The target is the cation transport regulator ChaB.

Target sequence: MPYKSRSALPEAVKSHLPKHAQDIYLAAFNHAWEEYKNPEDRRGDESREEVAHKVAWAAVKQKYQKSGDDWVEK

Starting minibinder: MSESERAIAEARAGFERILARASGSLRRELESIFYSYLWMLRDSAGDPAEYRRFREELERALRRAIREAEQ

The predicted pose of the binder on its target:
């Protein structure tokens, strides 16, 4: 289900990512949620939730990288 | 099998057991929690300490959601 704001994001995202990375996650999740509305656009038996989180996580990783216990801009 | 594939399969097996007894809005919340962690778990497959830490966080988050739904 789409998220209204950073505060509505899952704790996994809010507790591990800096705020700018959370903004990327939020936008990418909501876009993927609409893009993958139809099961025919998904791989195998992926759910809408599964693919939207996958896309959101991938979007964050394009701009941020893990450095020790922190995520920092590339 | 790759470490990443094993990590995903292990996490899904644990999650499916939890999900078997959930329905409605609780089920949707548990799915949101699970899939928000799944890709971190995949990426942590090569770091056992990090993987274990995220698995413990995931388990606590799922249990908290179940507990709150019972109230």
């Amino acid at each position: 289900m789409p998220y209204k704001s950073r505060s509505a994001l899952p704790e996994a995202v809010k507790s591990h990512l800096p705020k700018h990375a959370q903004d990327i996650y939020l936008a990418a999740f909501n876009h993927a949620w609409e893009e993958y509305k139809n099961p025919e656009d998904r791989r195998g038996d992926e759910s809408r939730e599964e693919v939207a989180h996958k896309v959101a996580w991938a979007a964050v990783k394009q701009k941020y990288q893990k450095s020790g216990d922190d995520w920092v801009e590339k | 099998m790759s470490e990443s594939e094993r990590a995903i399969a292990e996490a899904r097996a644990g999650f499916e057991r939890i999900l078997a007894r959930a329905s409605g809005s609780l089920r949707r919340e548990l799915e949101s929690i699970f899939y928000s962690y799944l890709w971190m778990l995949r990426d942590s497959a090569g770091d056992p300490a990090e993987y274990r830490r995220f698995r413990e966080e995931l388990e606590r988050a799922l249990r908290r959601a179940i507990r709150e739904a019972e109230q």

The structures and binding effects described here all come from prediction, not measurement.

Problem: How does the binder fare with p.Ser36Gly/p.Asp43Glu/p.Glu50Tyr/p.Glu57Lys?

Solution: It ranks far worse than the start, which remains the working design. No reliable complex emerges. Originally, Ser36 rests against target Pro10, Asp43 bonds to target Trp57 and Lys61, Glu50 pairs with target Lys66, and Glu57 hydrogen-bonds to target His16. Glycine may also destabilize the second helix.

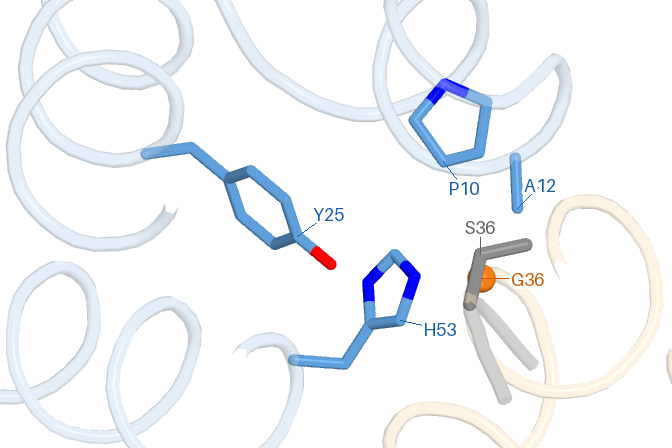
Binder p.Ser36Gly, old side chain gray and new orange, with target Pro10 and Ala12 in blue. Dashes in these pictures mark polar contacts in a single prediction; the text counts only contacts that most of the models share.

Problem: What follows from p.Arg12Glu/p.Arg42Ala/p.Glu50Asp/p.Arg53Phe?

Solution: The variant is predicted to diminish binding sharply. In the first helix, Arg12's salt bridge to target Glu50 becomes a like-charge encounter, and Phe53 can only pack where arginine paired with target Asp69. These losses probably outweigh removing Arg42 from beside the positive target Lys61. Asp50 keeps the bridge to target Lys66.

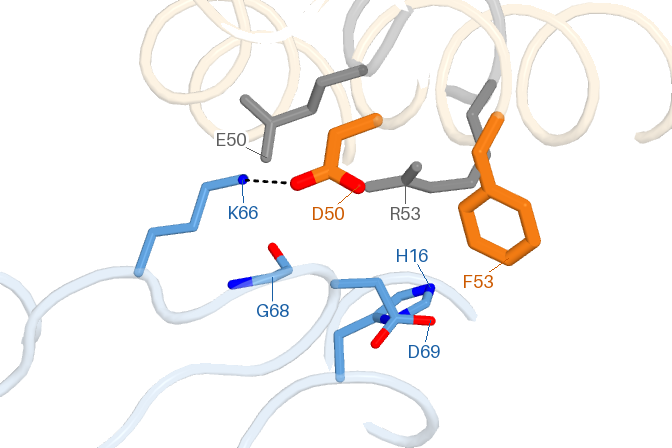
Binder p.Glu50Asp/p.Arg53Phe with target Lys66 and Asp69.

Problem: What does p.Arg12Asn/p.Ser32Glu/p.Tyr35Ile/p.Arg42Met do?

Solution: A much weaker binder is expected, and its placement is uncertain. Neutral Asn12 cannot keep the salt bridge. The mutations also replace Ser32, which hydrogen-bonds to target Tyr3, and Tyr35, whose ring lies against target Glu49, Glu50 and His53.

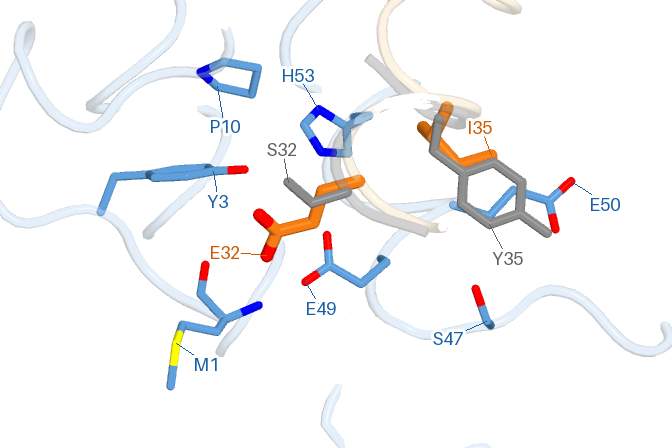
Binder p.Tyr35Ile/p.Ser32Glu overlaid on the earlier pose, with target Tyr3, Glu49 and His53.

Problem: How does p.Arg12Asn/p.Tyr35His/p.Trp39Tyr/p.Asp43Trp compare?

Solution: It ranks far worse, with no dependable docking. Trp39, in the second helix, normally nestles against target Glu50, His53, Lys54 and Trp57. Both it and Tyr35 shrink here, while positions 12 and 43 lose the charges behind their salt bridges.

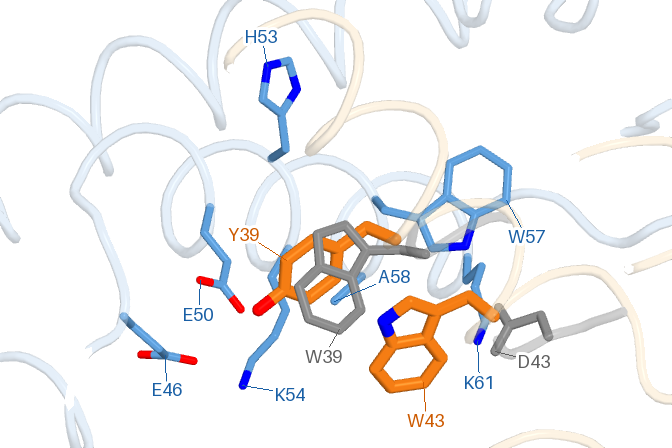
Binder p.Trp39Tyr/p.Asp43Trp overlaid on the earlier pose, with target Lys54, Trp57 and Lys61.

Problem: What is the effect of p.Arg12Leu/p.Ser36Asn/p.Leu38Ile/p.Phe54Arg?

Solution: This set is predicted to impair binding severely, leaving the complex unresolved. Leu38 only grazes target Glu50, so likelier causes are the lost Arg12 charge, a bulkier neighbor for target Pro10, or arginine replacing the third helix's Phe54, a nonpolar partner of target His16.

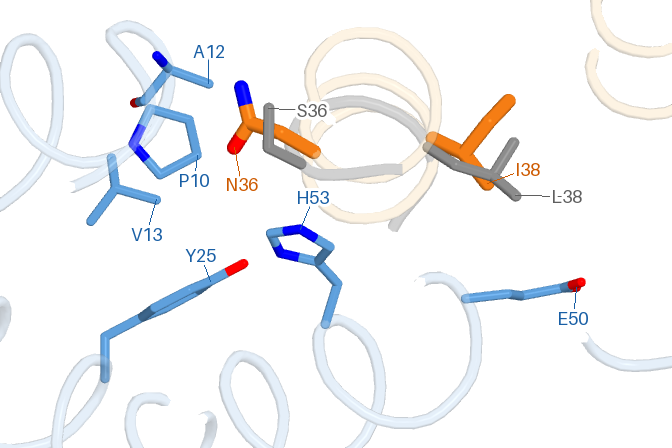
Binder p.Ser36Asn/p.Leu38Ile overlaid on the earlier pose, with target Pro10 and Glu50.

Problem: Where does p.Ser32Asn/p.Ser36Asn/p.Phe54Tyr/p.Glu57Asn rank?

Solution: It ranks far worse. No trustworthy arrangement is found, although every replacement can hydrogen-bond. The serines by target Tyr3 and Pro10 both grow, and both third-helix mutations alter partners of target His16, so geometry may matter more than polarity alone.

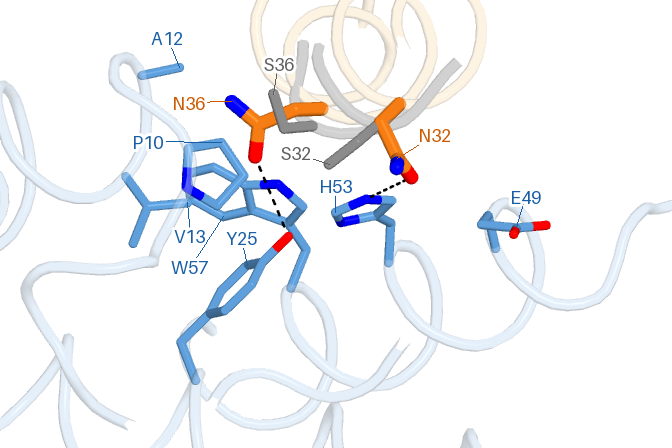
Binder p.Ser36Asn/p.Ser32Asn with target Pro10, Tyr25 and His53.

Problem: What happens with p.Ser32Arg/p.Ser36Gly/p.Phe54Ala/p.Glu57Tyr?

Solution: Expect a far weaker binder, without a settled position. Alanine removes the ring that meets target His16, and tyrosine replaces the carboxylate bonded to it. A long arginine may also fit poorly where serine reaches target Tyr3.

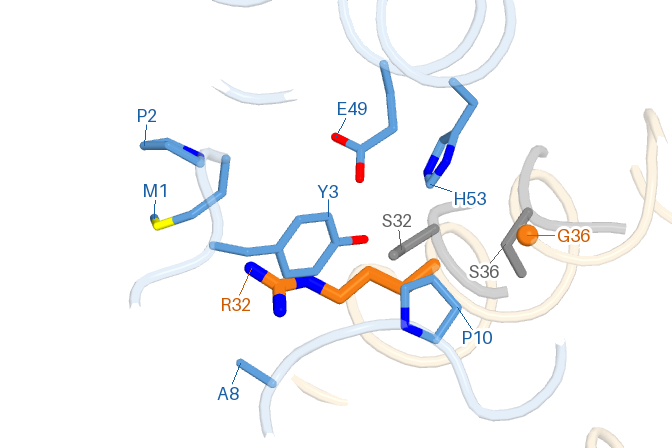
Binder p.Ser32Arg/p.Ser36Gly with target Tyr3 and Pro10.

Problem: How does the second helix respond to p.Ser36Ile/p.Trp39Gln/p.Met40Trp/p.Asp43Gln?

Solution: The mutations are predicted to diminish binding greatly, and docking becomes unreliable. Flexible Met40 fits among target Ala12, His16 and Trp57, where a rigid tryptophan may not. Glutamines remove the ring at 39 and the charge at 43.

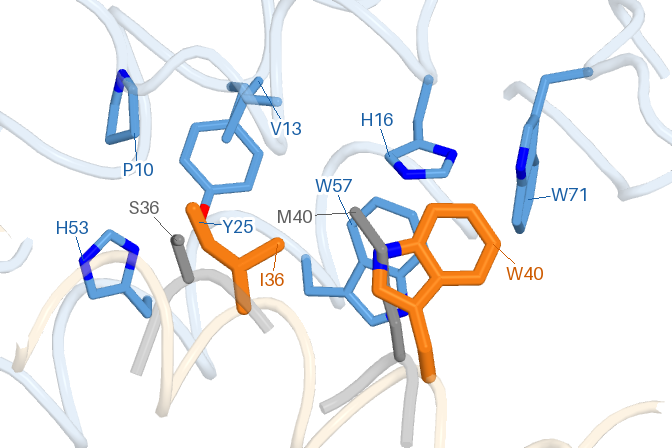
Binder p.Met40Trp/p.Ser36Ile with target Pro10, His16 and Trp57.

Problem: What comes of p.Ser32Gln/p.Glu50Lys/p.Phe54Asn/p.Glu57Gln?

Solution: The variant ranks far worse and has no credible bound structure. Binder position 50 now carries the same charge as its former partner, target Lys66. Both third-helix residues facing target His16 become amides, plausibly weakening that patch too.

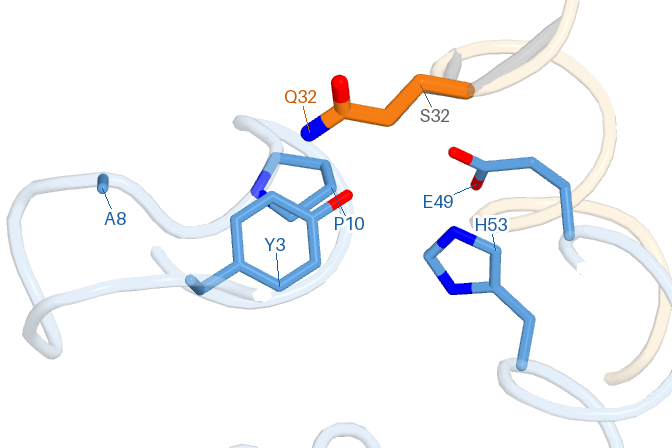
Binder p.Ser32Gln overlaid on the earlier pose, with target Tyr3 and Pro10.

Problem: How does p.Tyr35His/p.Met40Arg/p.Glu50Ser/p.Glu57Arg fare?

Solution: Predicted binding is heavily impaired, and the binder cannot be placed with confidence. Arg40 introduces charge where methionine packs against target Trp57. Losing both glutamates also removes the acidic partners of target Lys66 and His16.

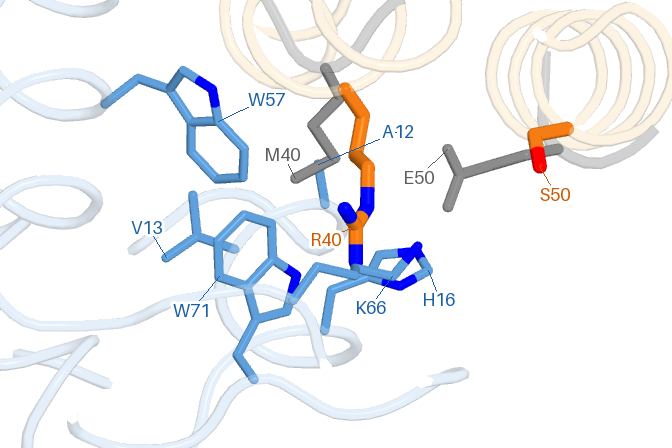
Binder p.Met40Arg/p.Glu50Ser overlaid on the earlier pose, with target Trp57 and Lys66.

Problem: What results from p.Ile18Glu/p.Trp39Phe/p.Met40Ala/p.Leu62Ile?

Solution: A much weaker binder is expected. Phe39 retains packing against target His53, Lys54 and Trp57 but loses target Glu50, including a backbone hydrogen bond. Ala40 merely brushes target Trp57, giving up methionine's other partners. Positions 18 and 62 make no lasting target contact, though they could affect folding.

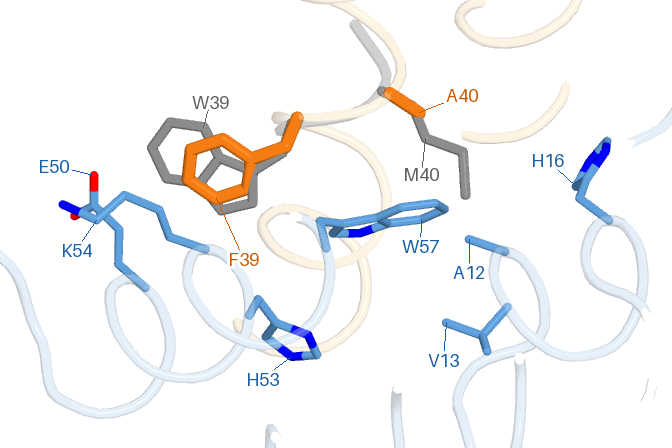
Binder p.Trp39Phe/p.Met40Ala with target Ala12, His16, His53 and Trp57.

Problem: How does p.Tyr35Leu/p.Tyr37Ile/p.Met40Phe/p.Glu57Tyr compare with the working design?

Solution: It ranks far worse, yielding no convincing complex. Aliphatic side chains replace the rings against target His53 and Ala12, while rings replace Met40 and Glu57 beside target His16. Hydrophobicity without the matching shape seems insufficient.

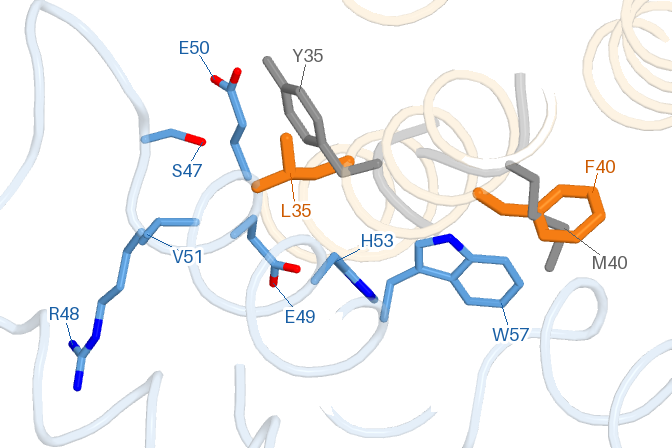
Binder p.Met40Phe/p.Tyr35Leu overlaid on the earlier pose, with target Glu49, His53 and Trp57.

Problem: What does p.Ser36Glu/p.Tyr37Phe/p.Trp39Leu/p.Met40Ala change?

Solution: It is predicted to diminish binding steeply, with the docking left in doubt. Shrinking both 39 and 40 probably uncovers target Trp57, and glutamate puts a charge beside the nonpolar target Pro10.

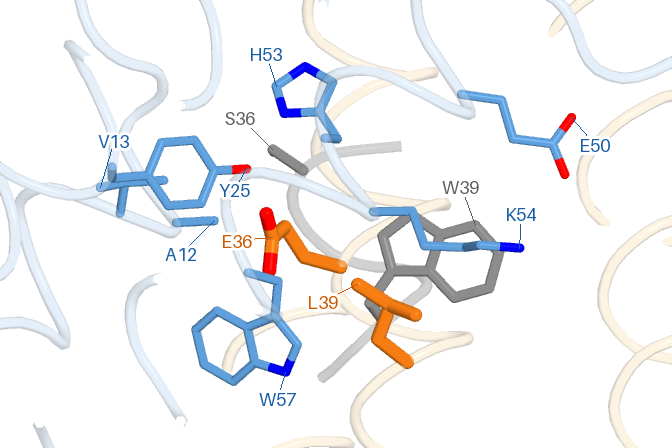
Binder p.Trp39Leu/p.Ser36Glu overlaid on the earlier pose, with target His53 and Trp57.

Problem: What is the outcome of p.Glu3Ala/p.Met40Ser/p.Leu41Phe/p.Ser44Val?

Solution: The variant ranks far worse. Ser40 still reaches target Trp57 but no longer Ala12 or His16, and binder Glu50 comes near the like-charged target Asp69. New contacts, including Val44 against target Lys66, apparently cannot compensate. Positions 3 and 41 stay off the interface.

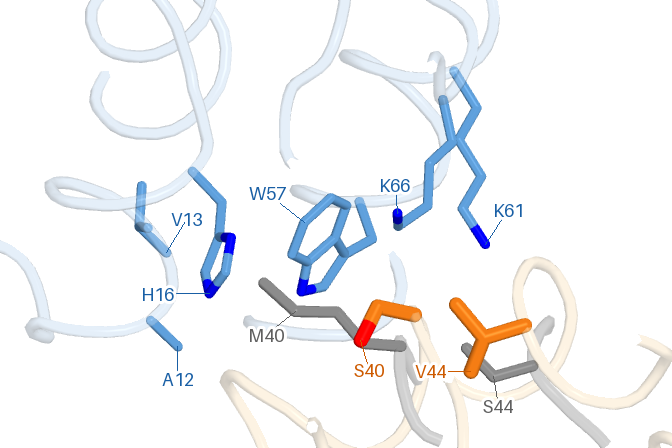
Binder p.Met40Ser/p.Ser44Val with target His16, Trp57 and Lys66.

Problem: How does the binder do with p.Ser32Tyr/p.Ser36Phe/p.Asp43Tyr/p.Phe54Tyr?

Solution: It is expected to be a far weaker binder. The pose shifts, with Tyr32 and Phe36 packing broadly around target Val13 and Tyr25, and Tyr54 moving to target Lys66. Tyr43, however, loses aspartate's bonds to target Trp57 and Lys61, and Met40 leaves target Ala12. The added packing may come at the expense of the original fit.

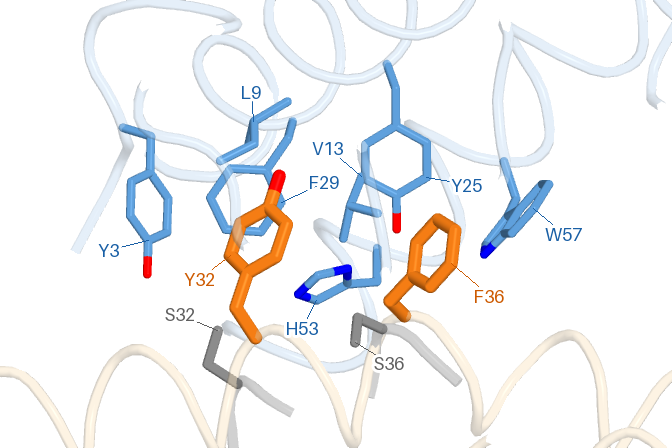
Binder p.Ser32Tyr/p.Ser36Phe with target Tyr3, Val13, Tyr25 and Trp57.

Problem: What follows from p.Glu31Gln/p.Tyr35Phe/p.Trp39Phe/p.Ala49Arg?

Solution: This variant is predicted to improve binding and becomes the working design. Phe35 keeps tyrosine's packing, and Phe39 holds target His53, Lys54 and Trp57 while giving up target Glu50. Gln31 lightly meets target Glu49, Arg49 makes no steady contact, and Arg42 no longer sits close to target Lys61. Reduced repulsion may help, but no mutation can be credited alone. Phe39's presence here suggests that its earlier companions, perhaps Ala40, caused that earlier drop.

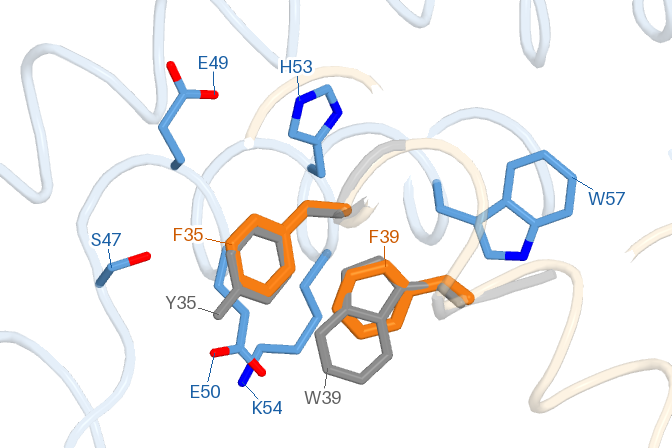
Binder p.Trp39Phe/p.Tyr35Phe with target Glu49, His53, Lys54 and Trp57.

Problem: Starting from this working design, what does p.Phe35Leu/p.Ser36Arg/p.Phe39Tyr/p.Met40Trp do?

Solution: It ranks far worse and is set aside. No reliable pose is found. Leucine removes a ring from target His53, while larger residues at 36 and 40 may crowd target Pro10 and Trp57. The effect of Tyr39's hydroxyl cannot be separated.

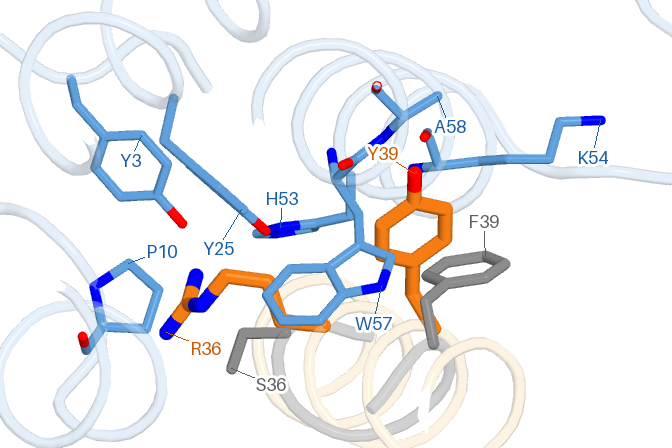
Binder p.Ser36Arg/p.Phe39Tyr overlaid on the earlier pose, with target Pro10, His53 and Trp57.

Problem: How does the working design fare with p.Ile18Leu/p.Phe54Leu/p.Glu56Arg/p.Glu68Arg?

Solution: The set is predicted to boost binding and is carried forward. Leu54 preserves nonpolar packing against target His16, the other mutated residues make no lasting target contact, and Arg53 loses its salt bridge to target Asp69. The contacts do not explain the gain.

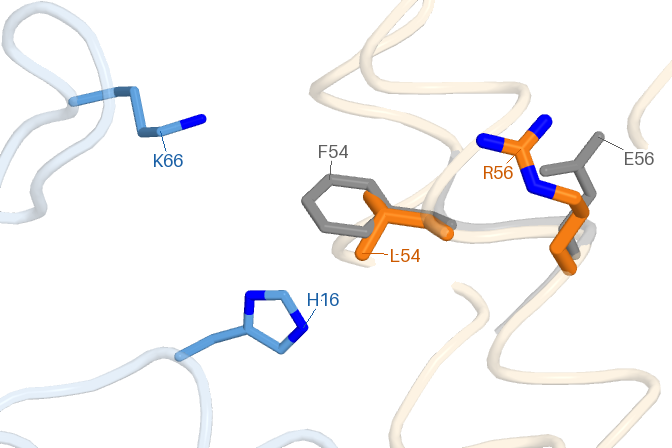
Binder p.Phe54Leu/p.Glu56Arg with target His16 and Lys66.

The best design combines p.Glu31Gln/p.Tyr35Phe/p.Trp39Phe/p.Ala49Arg with p.Ile18Leu/p.Phe54Leu/p.Glu56Arg/p.Glu68Arg. It ranks better than the start and has a confidently predicted interface.

Final sequence: MSESERAIAEARAGFERLLARASGSLRRELQSIFFSYLFMLRDSAGDPREYRRLRRELERALRRAIRRAEQ

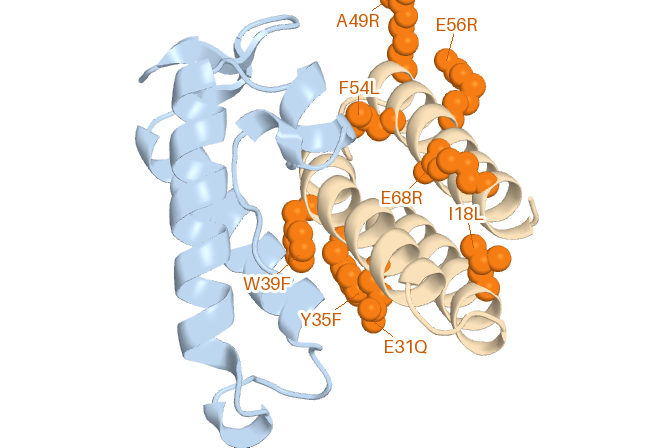
The final complex, target pale blue and binder pale orange, with side chains that differ from the start as orange spheres.

The predictions favor an interface carried by the binder's second helix: phenylalanines at 35 and 39 around target His53, flexible Met40 among target Ala12, His16 and Trp57, and Tyr37 against target Ala12. Small serines at 32 and 36 suit target Tyr3 and Pro10. On the third helix, nonpolar Leu54 and hydrogen-bonding Glu57 meet target His16. Complementary charges complete the site, with Arg12 facing target Glu50, Asp43 facing target Lys61 and binder Glu50 facing target Lys66.

The predictions disfavor neutralizing or reversing those charges, enlarging the serines, replacing Met40, removing the rings at 35 and 39, and placing polar residues at 54. Because mutations always come in groups, these preferences are inferences from combinations.